The target is a DUF6455 domain-containing protein from Paracoccaceae.

Target sequence: MYGRKTLNRHAALMNRMAQVLGINLTERMIRGKISGEEWREAVVRCTNCSDPGECMHWLAEHAEAGTDPNARPVAEAPSYCTNKMMMARLRRQITEEELTEDLMPENVAEGEGDGYPGKC

Starting nanobody, numbered sequentially along the chain: QVQLVQSGGGLVQAGGSLRLSCAASVRLFNVNIMGWYRQAPGKQRELVADITSNGRTNYADSGKGRFTISRDNAKNTVYLQMNRLKPEDTAVYYCHALDMGFYPILAWGQGTQVTVSS

Folding the sequences together gives this model.
Amino acid sequence: MYGRKTLNRHAALMNRMAQVLGINLTERMIRGKISGEEWREAVVRCTNCSDPGECMHWLAEHAEAGTDPNARPVAEAPSYCTNKMMMARLRRQITEEELTEDLMPENVAEGEGDGYPGKC
Amino acid sequence: QVQLVQSGGGLVQAGGSLRLSCAASVRLFNVNIMGWYRQAPGKQRELVADITSNGRTNYADSGKGRFTISRDNAKNTVYLQMNRLKPEDTAVYYCHALDMGFYPILAWGQGTQVTVSS
């Protein structure tokens, strides 16, 4: 059974990971891109990680990406991260939102696959 | 329930400065991000700035270069220094804290009016 203290420790690790990856979790939750339930499931996955010490070392190595405004975010979570796919989804959504806002100034529909949100 | 208590704000002429403060009523152990959103009449609430517990800042383009966010972790307080204010900065400013523990909590302050006259 996971205690509240263990769950909160892993939630803190995931918050540090998001910072290193350039993911603003406040914005993602406000925009509905991650729910409270999805977050809790992700924290449980993190508690099942076999390499929490490697994760902490990796986060320390990349701490400047989370605090230096001139540093680029790290592109991907470590391969052993049980939440690598979720983090990649959040990064992809952010990139897609930036490109869509730049490429769709007035509801212009593009003929390519899935390039126009809000058009059916 | 966490309460965020705001202070500062008011009426200022264009080009002036204001400093907003926001303090948590209780100590927050898992608060990783604090900051401000603002809402002008008839518009959606928008990000102004936020700051992580380890000091990483994020600014919306509308205030970048004019606004500075800082925090005092010992006081659980976050500050927004706003310089060279413009009439378009007129809005109600809401501080927020996101505690990303296992059960996330997004807390909001009561709001403070900032009015910038030309």
């Amino acid at each position: 059974m996971y205690g509240r203290k263990t769950l909160n420790r892993h939630a803190a690790l995931m918050n540090r990971m998001a910072q290193v990856l350039g993911i603003n979790l406040t914005e993602r939750m406000i925009r509905g891109k991650i729910s409270g339930e999805e977050w809790r499931e992700a924290v449980v996955r993190c508690t099942n990680c076999s390499d929490p010490g490697e994760c902490m070392h990796w986060l320390a190595e990349h701490a400047e990406a989370g605090t230096d405004p001139n540093a680029r975010p790290v592109a991907e979570a470590p391969s052993y991260c049980t939440n690598k796919m979720m983090m990649a989804r959040l990064r992809r959504q952010i990139t897609e939102e930036e490109l869509t806002e730049d490429l769709m100034p007035e509801n212009v529909a593009e003929g390519e696959g899935d390039g126009y949100p809000g058009k059916c | 329930q966490v309460q965020l208590v705001q202070s500062g704000g008011g009426l200022v002429q264009a080009g002036g400065s204001l400093r907003l403060s926001c303090a948590a009523s209780v100590r927050l152990f898992n608060v990783n991000i604090m900051g401000w959103y603002r809402q002008a009449p008839g518009k959606q609430r928008e990000l102004v700035a936020d700051i992580t517990s380890n000091g990483r800042t994020n600014y919306a383009d509308s205030g970048k270069g004019r606004f500075t966010i800082s925090r005092d972790n010992a006081k659980n307080t976050v500050y927004l220094q706003m310089n060279r204010l413009k009439p378009e900065d007129t809005a109600v400013y809401y501080c927020h804290a996101l505690d990303m523990g296992f059960y996330p909590i997004l807390a909001w302050g009561q709001g403070t009016q900032v009015t910038v006259s030309s």

Every structure and every effect on binding described here comes from computation, and none from experiment.

## Positions 32 and 56

The first mutant puts aspartate in place of the binder's Asn32 and serine in place of its Arg56, a pair predicted to be tolerated. In CDR1, Asn32 only grazes the target's Asn15, whereas Asp32 rests against it and forms a hydrogen bond. In CDR2, Arg56 has no consistent partner, and Ser56 just brushes the target's Gly66 and Thr67. The new bond brings no net gain, so the starting design remains the current lead.

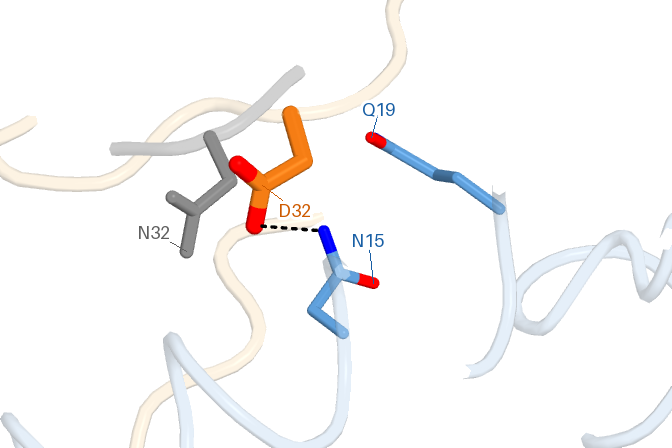
Aspartate in place of the binder's Asn32 near Asn15 and Gln19, with the old side chain gray, the new one orange and target residues blue. Dashes in these pictures mark polar contacts in a single prediction; the text goes by what most predictions agree on, which may be fewer bonds.

## Serine at 56

On its own, serine in place of Arg56 is predicted to be tolerated. The binder resettles, and Ser56 hydrogen-bonds to the backbone of the target's Gly66. One polar contact with this loop apparently counts for little, and the substitution is not kept.

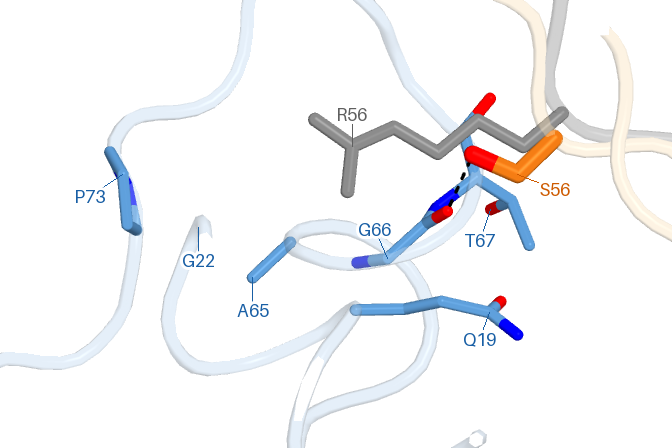
Serine in place of the binder's Arg56, with the target's Ala65, Gly66 and Thr67.

## Tyrosine at 101

Tyrosine in place of Gly101, in CDR3, is predicted to be neutral. Both residues make a backbone hydrogen bond to the target's Trp39, and the ring adds contact with the target's Asn8. As the binder adjusts, its Phe102 also gains a backbone bond to Trp39. There appears to be room for a large side chain here, but the current lead stands.

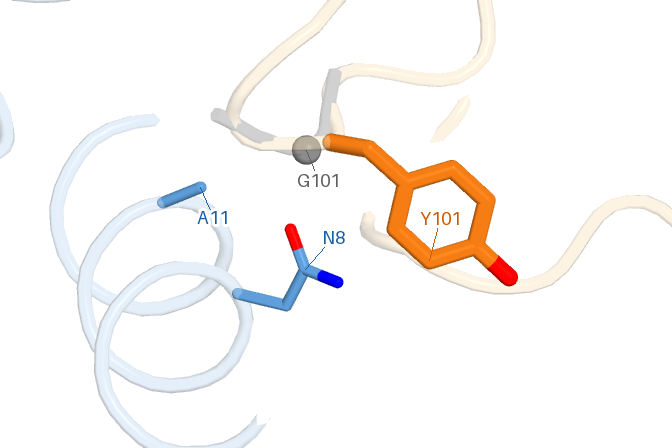
Tyrosine in place of the binder's Gly101, beside the target's Asn8 and Ala11.

## Histidine at 102

Histidine in place of Phe102 is predicted to be damaging. This CDR3 phenylalanine lies against the target's Leu7, Val43, Val44 and Arg40, while its backbone hydrogen-bonds to Asn8. The mutant cannot be placed reliably on the target, so its contacts are unknown. A smaller, more polar ring probably suits this largely hydrophobic patch less well, and Phe102 stays.

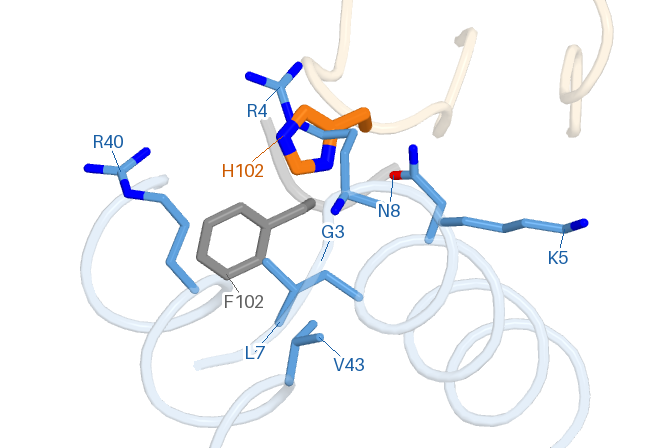
Histidine in place of the binder's Phe102, laid onto the earlier design's pose near the target's Leu7, Asn8, Arg40 and Val43.

## Positions 101 and 103

Glutamate in place of Gly101, together with glycine in place of Tyr103, is predicted to be severely damaging. In the current lead, Gly101 bonds through its backbone to the target's Trp39, and Tyr103 leans on the target's Arg4 and Arg40. The mutant yields no dependable model of the complex and is dropped. A charge near Trp39, the missing ring or a floppier CDR3 could each contribute, and the two substitutions cannot be judged separately.

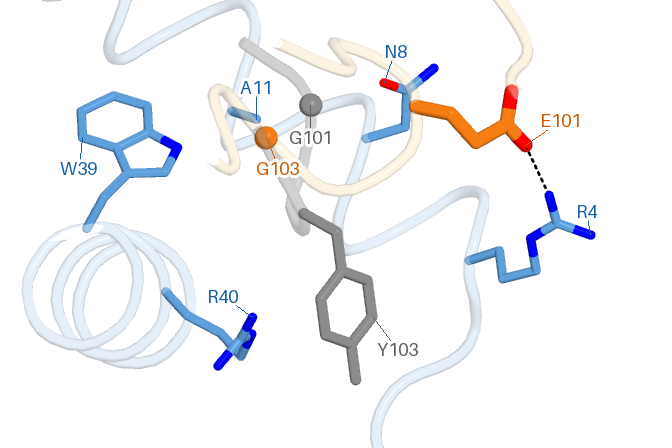
Glutamate and glycine in place of the binder's Gly101 and Tyr103, with the target's Arg4, Asn8, Trp39 and Arg40.

## Proline at 102

With proline in place of Phe102, the predicted effect is damaging, and the binding arrangement is uncertain. Proline lacks the reach to cover the target's Leu7, Val43 and Val44 as phenylalanine does. It also restricts the backbone and has no amide hydrogen, which could disturb the bond to the target's Asn8. The current lead is unchanged.

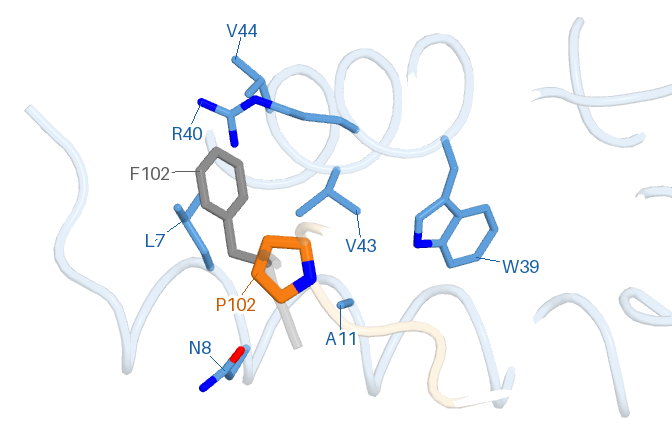
Proline in place of the binder's Phe102, with the target's Leu7, Asn8, Arg40, Val43 and Val44.

## Valine at 56

Valine in place of Arg56 is predicted to be tolerated. Where arginine has no settled contact, valine sits against the target's Thr67. Long and charged, small and polar, and branched and hydrophobic side chains all fare alike here, suggesting a permissive edge of the interface. Arg56 is retained.

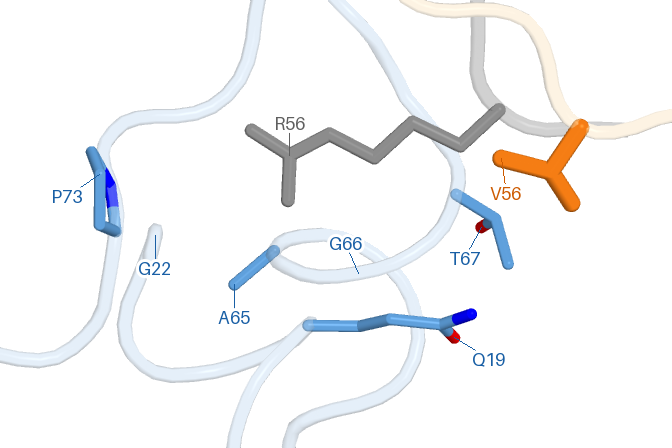
Valine in place of the binder's Arg56, near the target's Ala65, Gly66 and Thr67.

## Positions 33 and 103

A mutant with leucine in place of Ile33 and isoleucine in place of Tyr103 is predicted to be neutral. In CDR1, Leu33 makes firmer contact with the target's Thr26 than Ile33, which only skims Thr26 and Asn24. Meanwhile, Ile103 gives up the tyrosine's contact with the target's Arg40 and scarcely reaches Arg4. A gain may offset a loss, but the ring at 103 appears dispensable in this combination. Neither substitution is carried forward.

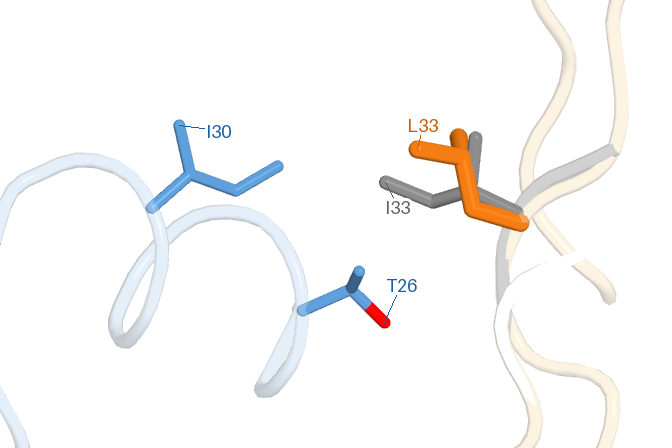
Leucine in place of the binder's Ile33 near the target's Thr26 and Ile30, with the old binder laid onto the new pose.

## Tyrosine at 102

Tyrosine in place of Phe102 is predicted to be advantageous, and this mutant becomes the current lead. The binder moves somewhat, keeping contact with the target's Leu7, Arg40 and Val43 and the backbone bond to Asn8, while losing contact with Val44. Tyrosine preserves the broad aromatic surface that histidine and proline lack. No hydrogen bond appears for its hydroxyl, however, so the contacts do not explain its edge over phenylalanine.

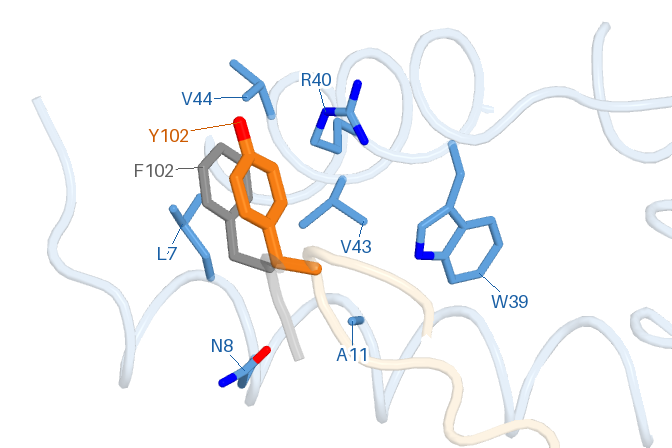
Tyrosine in place of the binder's Phe102, among the target's Leu7, Asn8, Arg40, Val43 and Val44.

## Tyrosine at 52

In CDR2, tyrosine in place of Thr52 is predicted to be tolerated. Threonine hardly reaches the target's Gln19, while the longer tyrosine lies against it and hydrogen-bonds to the backbone of the target's Ile23. The binder repositions, and the added contacts yield no overall improvement. The current lead keeps Thr52.

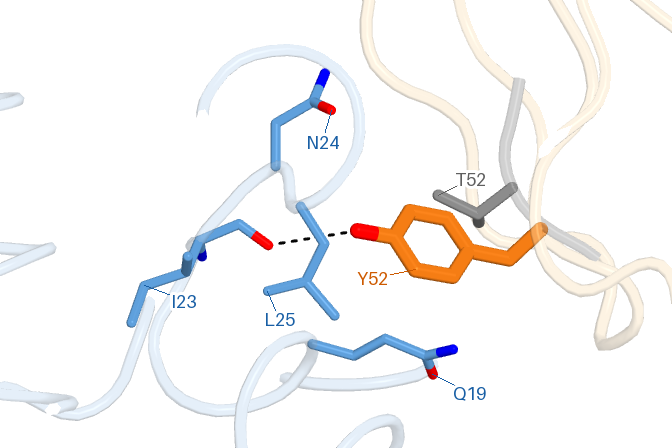
Tyrosine in place of the binder's Thr52, with the target's Gln19, Ile23, Asn24 and Leu25.

## Phenylalanine at 106

Phenylalanine in place of Leu106, in CDR3, is predicted to be damaging. Neither residue contacts the target consistently, so the effect is probably indirect. The binder shifts, and although its Asn32 gains a hydrogen bond to the target's Asn15, its framework Tyr37 loses contact with the target's Ile30. The bulkier ring may disturb how the framework meets that hydrophobic residue. Leu106 stays.

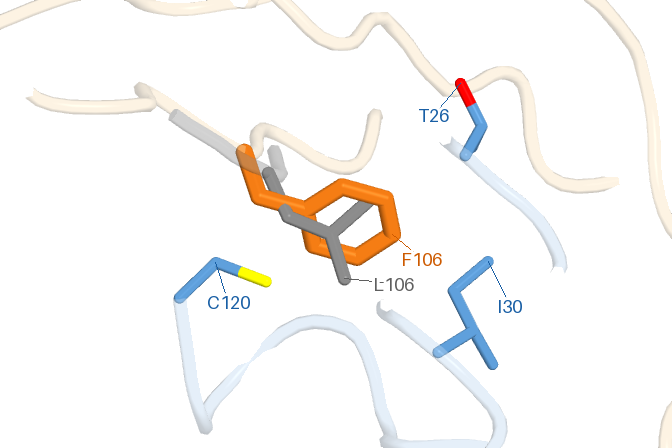
Phenylalanine in place of the binder's Leu106, with the target's Thr26, Ile30 and Cys120.

## Glutamate at 102

Glutamate in place of Tyr102 is predicted to be severely damaging. The tyrosine covers the target's Leu7, Arg40 and Val43, and without it no trustworthy arrangement emerges. Although Arg40 could in principle pair with a carboxylate, losing the ring and bringing a charge to hydrophobic side chains probably costs far more. The current lead keeps Tyr102.

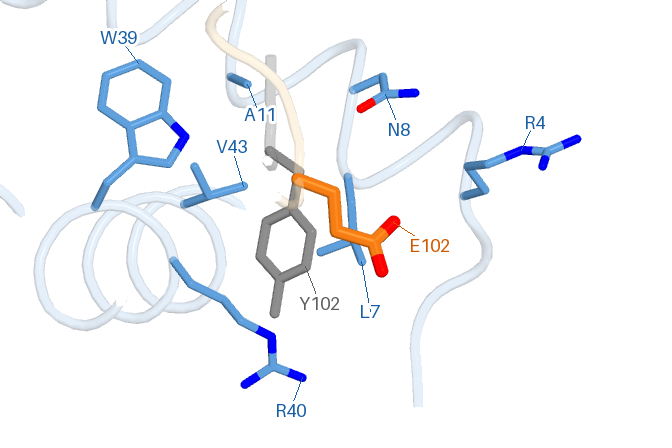
Glutamate in place of the binder's Tyr102, with the target's Leu7, Asn8, Arg40 and Val43.

## Glycine at 107

The prediction for glycine in place of Ala107 is neutral. This CDR3 position has no lasting contact with the target in either form. The binder's placement changes and its Arg56 picks up a hydrogen bond to the backbone of the target's Gly66, which, as with Ser56, brings no evident benefit. The substitution is set aside.

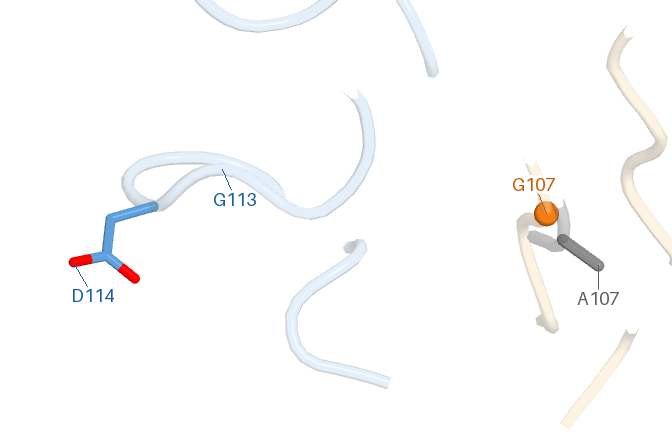
Glycine in place of the binder's Ala107, near the target's Gly113 and Asp114.

## Positions 54 and 106

Combining arginine in place of Asn54 with phenylalanine in place of Leu106 is predicted to be damaging. Neither original residue has a regular partner on the target. In the shifted complex, Arg54 in CDR2 meets the target's Thr67 but comes near its similarly charged Arg16. Phe106 reaches the target's Tyr116, yet the binder's Tyr37 again parts from the target's Ile30. Since Phe106 is predicted to be damaging alone, any added cost of charge repulsion is unclear. Both substitutions are dropped.

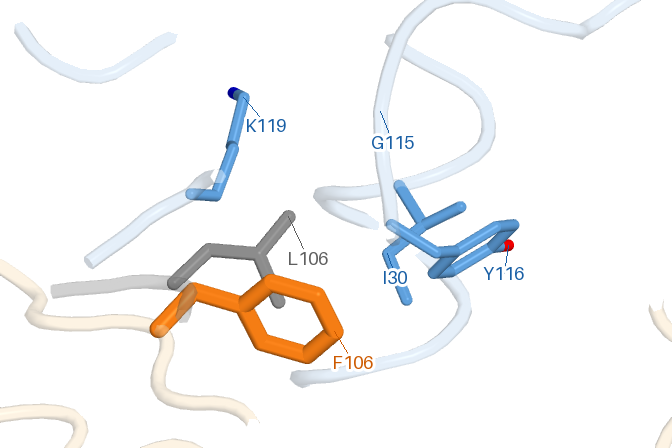
Phenylalanine in place of the binder's Leu106, with the target's Ile30, Gly115, Tyr116 and Lys119.

## Asparagine at 33

Asparagine in place of Ile33 is predicted to be advantageous, giving a new current lead that also carries Tyr102. Asn33 sits against the target's Thr26, which isoleucine only grazes, and the binder's Leu106 now reaches the target's Ile30. Leu33 also contacts Thr26, in a double mutant with no net gain, so contact alone may not be enough. An amide may better suit the threonine's hydroxyl, or the benefit may come through Leu106.

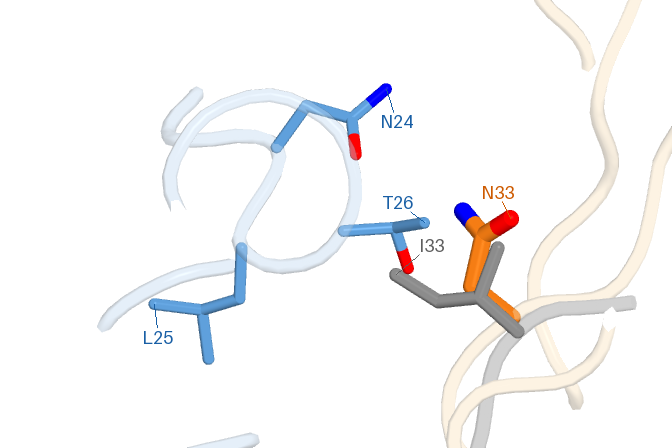
Asparagine in place of the binder's Ile33, beside the target's Asn24, Leu25 and Thr26.

## Positions 52 and 101

Tyrosine in place of Thr52, paired with leucine in place of Gly101, is predicted to be highly advantageous, and both enter the current lead. Whereas Thr52 merely brushes the target's Gln19, Tyr52 lies against Gln19 and Thr26 and hydrogen-bonds to Asn24, Thr26 and the backbone of Leu25. Leu101 keeps the backbone bond to the target's Trp39 and adds contact with Asn8.

As the binder reseats, its Arg56 trades a bond to the backbone of the target's Asp68 for one to that of Gln19. Its His96 moves from the target's Thr26 to Ile30, and its Pro104 leaves the target's Met29. Tyr52 alone is predicted to be neutral before Asn33 is present, and Leu101 is never tested alone, so neither can take sole credit. The richer network around Tyr52 may depend on Asn33, Leu101 or both.

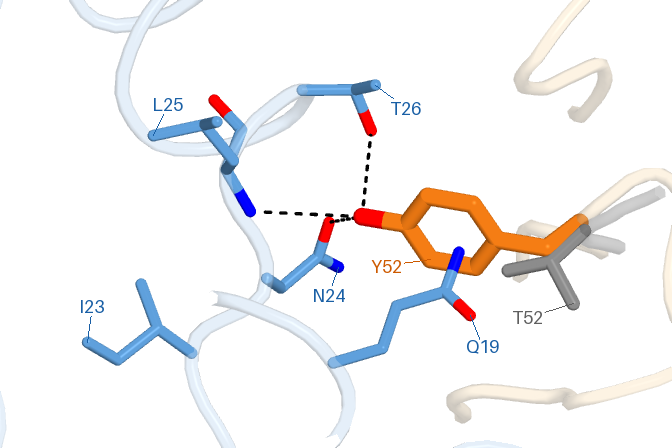
Tyrosine in place of the binder's Thr52, with the target's Gln19, Asn24, Leu25 and Thr26.

## Asparagine at 57

Asparagine in place of Thr57 is predicted to be tolerated. Both of these small polar side chains make only glancing contact with the target's Pro69, suggesting that this CDR2 position is peripheral. The current lead is unchanged.

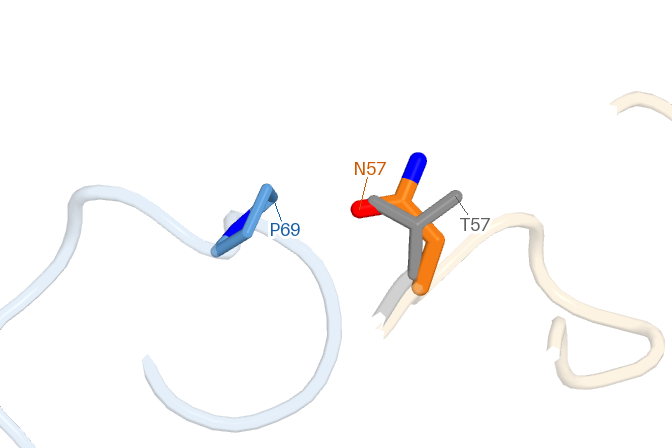
Asparagine in place of the binder's Thr57, near the target's Pro69.

## What the predictions favor

The best design overall carries Asn33, Tyr52, Leu101 and Tyr102. It is predicted to bind far better than the starting nanobody, and its interface is modelled with confidence.

Final sequence: QVQLVQSGGGLVQAGGSLRLSCAASVRLFNVNNMGWYRQAPGKQRELVADIYSNGRTNYADSGKGRFTISRDNAKNTVYLQMNRLKPEDTAVYYCHALDMLYYPILAWGQGTQVTVSS

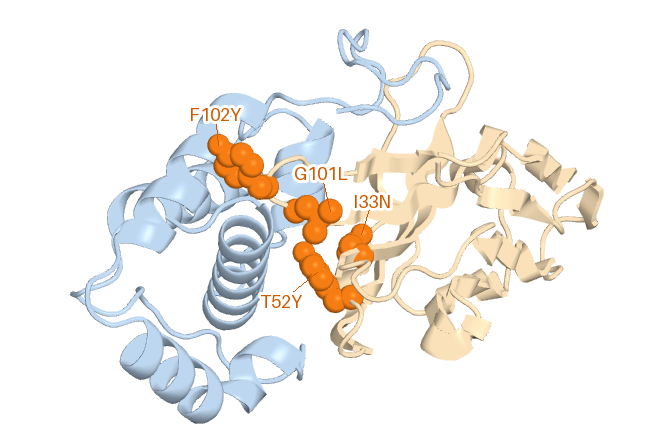
The whole final complex, with the target pale blue, the binder pale orange and side chains that differ from the start as orange spheres.

The predictions favor a CDR3 with a large aromatic residue at 102, preferably tyrosine, covering the target's Leu7, Arg40, Val43 and Val44. Binder residues 100, 101 and 102 make backbone hydrogen bonds to the target's Asn15, Trp39 and Asn8, respectively, and position 101 accommodates leucine or tyrosine. The binder's Leu98, Met100 and Pro104, though never varied, together supply hydrophobic cover for the target's Leu25, Met29 and Trp39.

Across the target's Gln19 to Thr26, the models favor side chains that both fit closely and hydrogen-bond: Asn33 against Thr26, and Tyr52, in company with Asn33 and Leu101, against Gln19, Asn24 and Thr26. The binder's Asp50 and Asn54 add bonds to Asn24 and Gln19. The target's Ile30 is enclosed by the binder's Tyr37, His96, Leu106 and Trp108, a cluster that seems worth preserving.

The substitutions tried at binder positions 32, 56, 57 and 107 offer no predicted gain. The predictions argue against histidine, proline and especially glutamate at 102, against phenylalanine at 106, and against pairing glutamate at 101 with glycine at 103.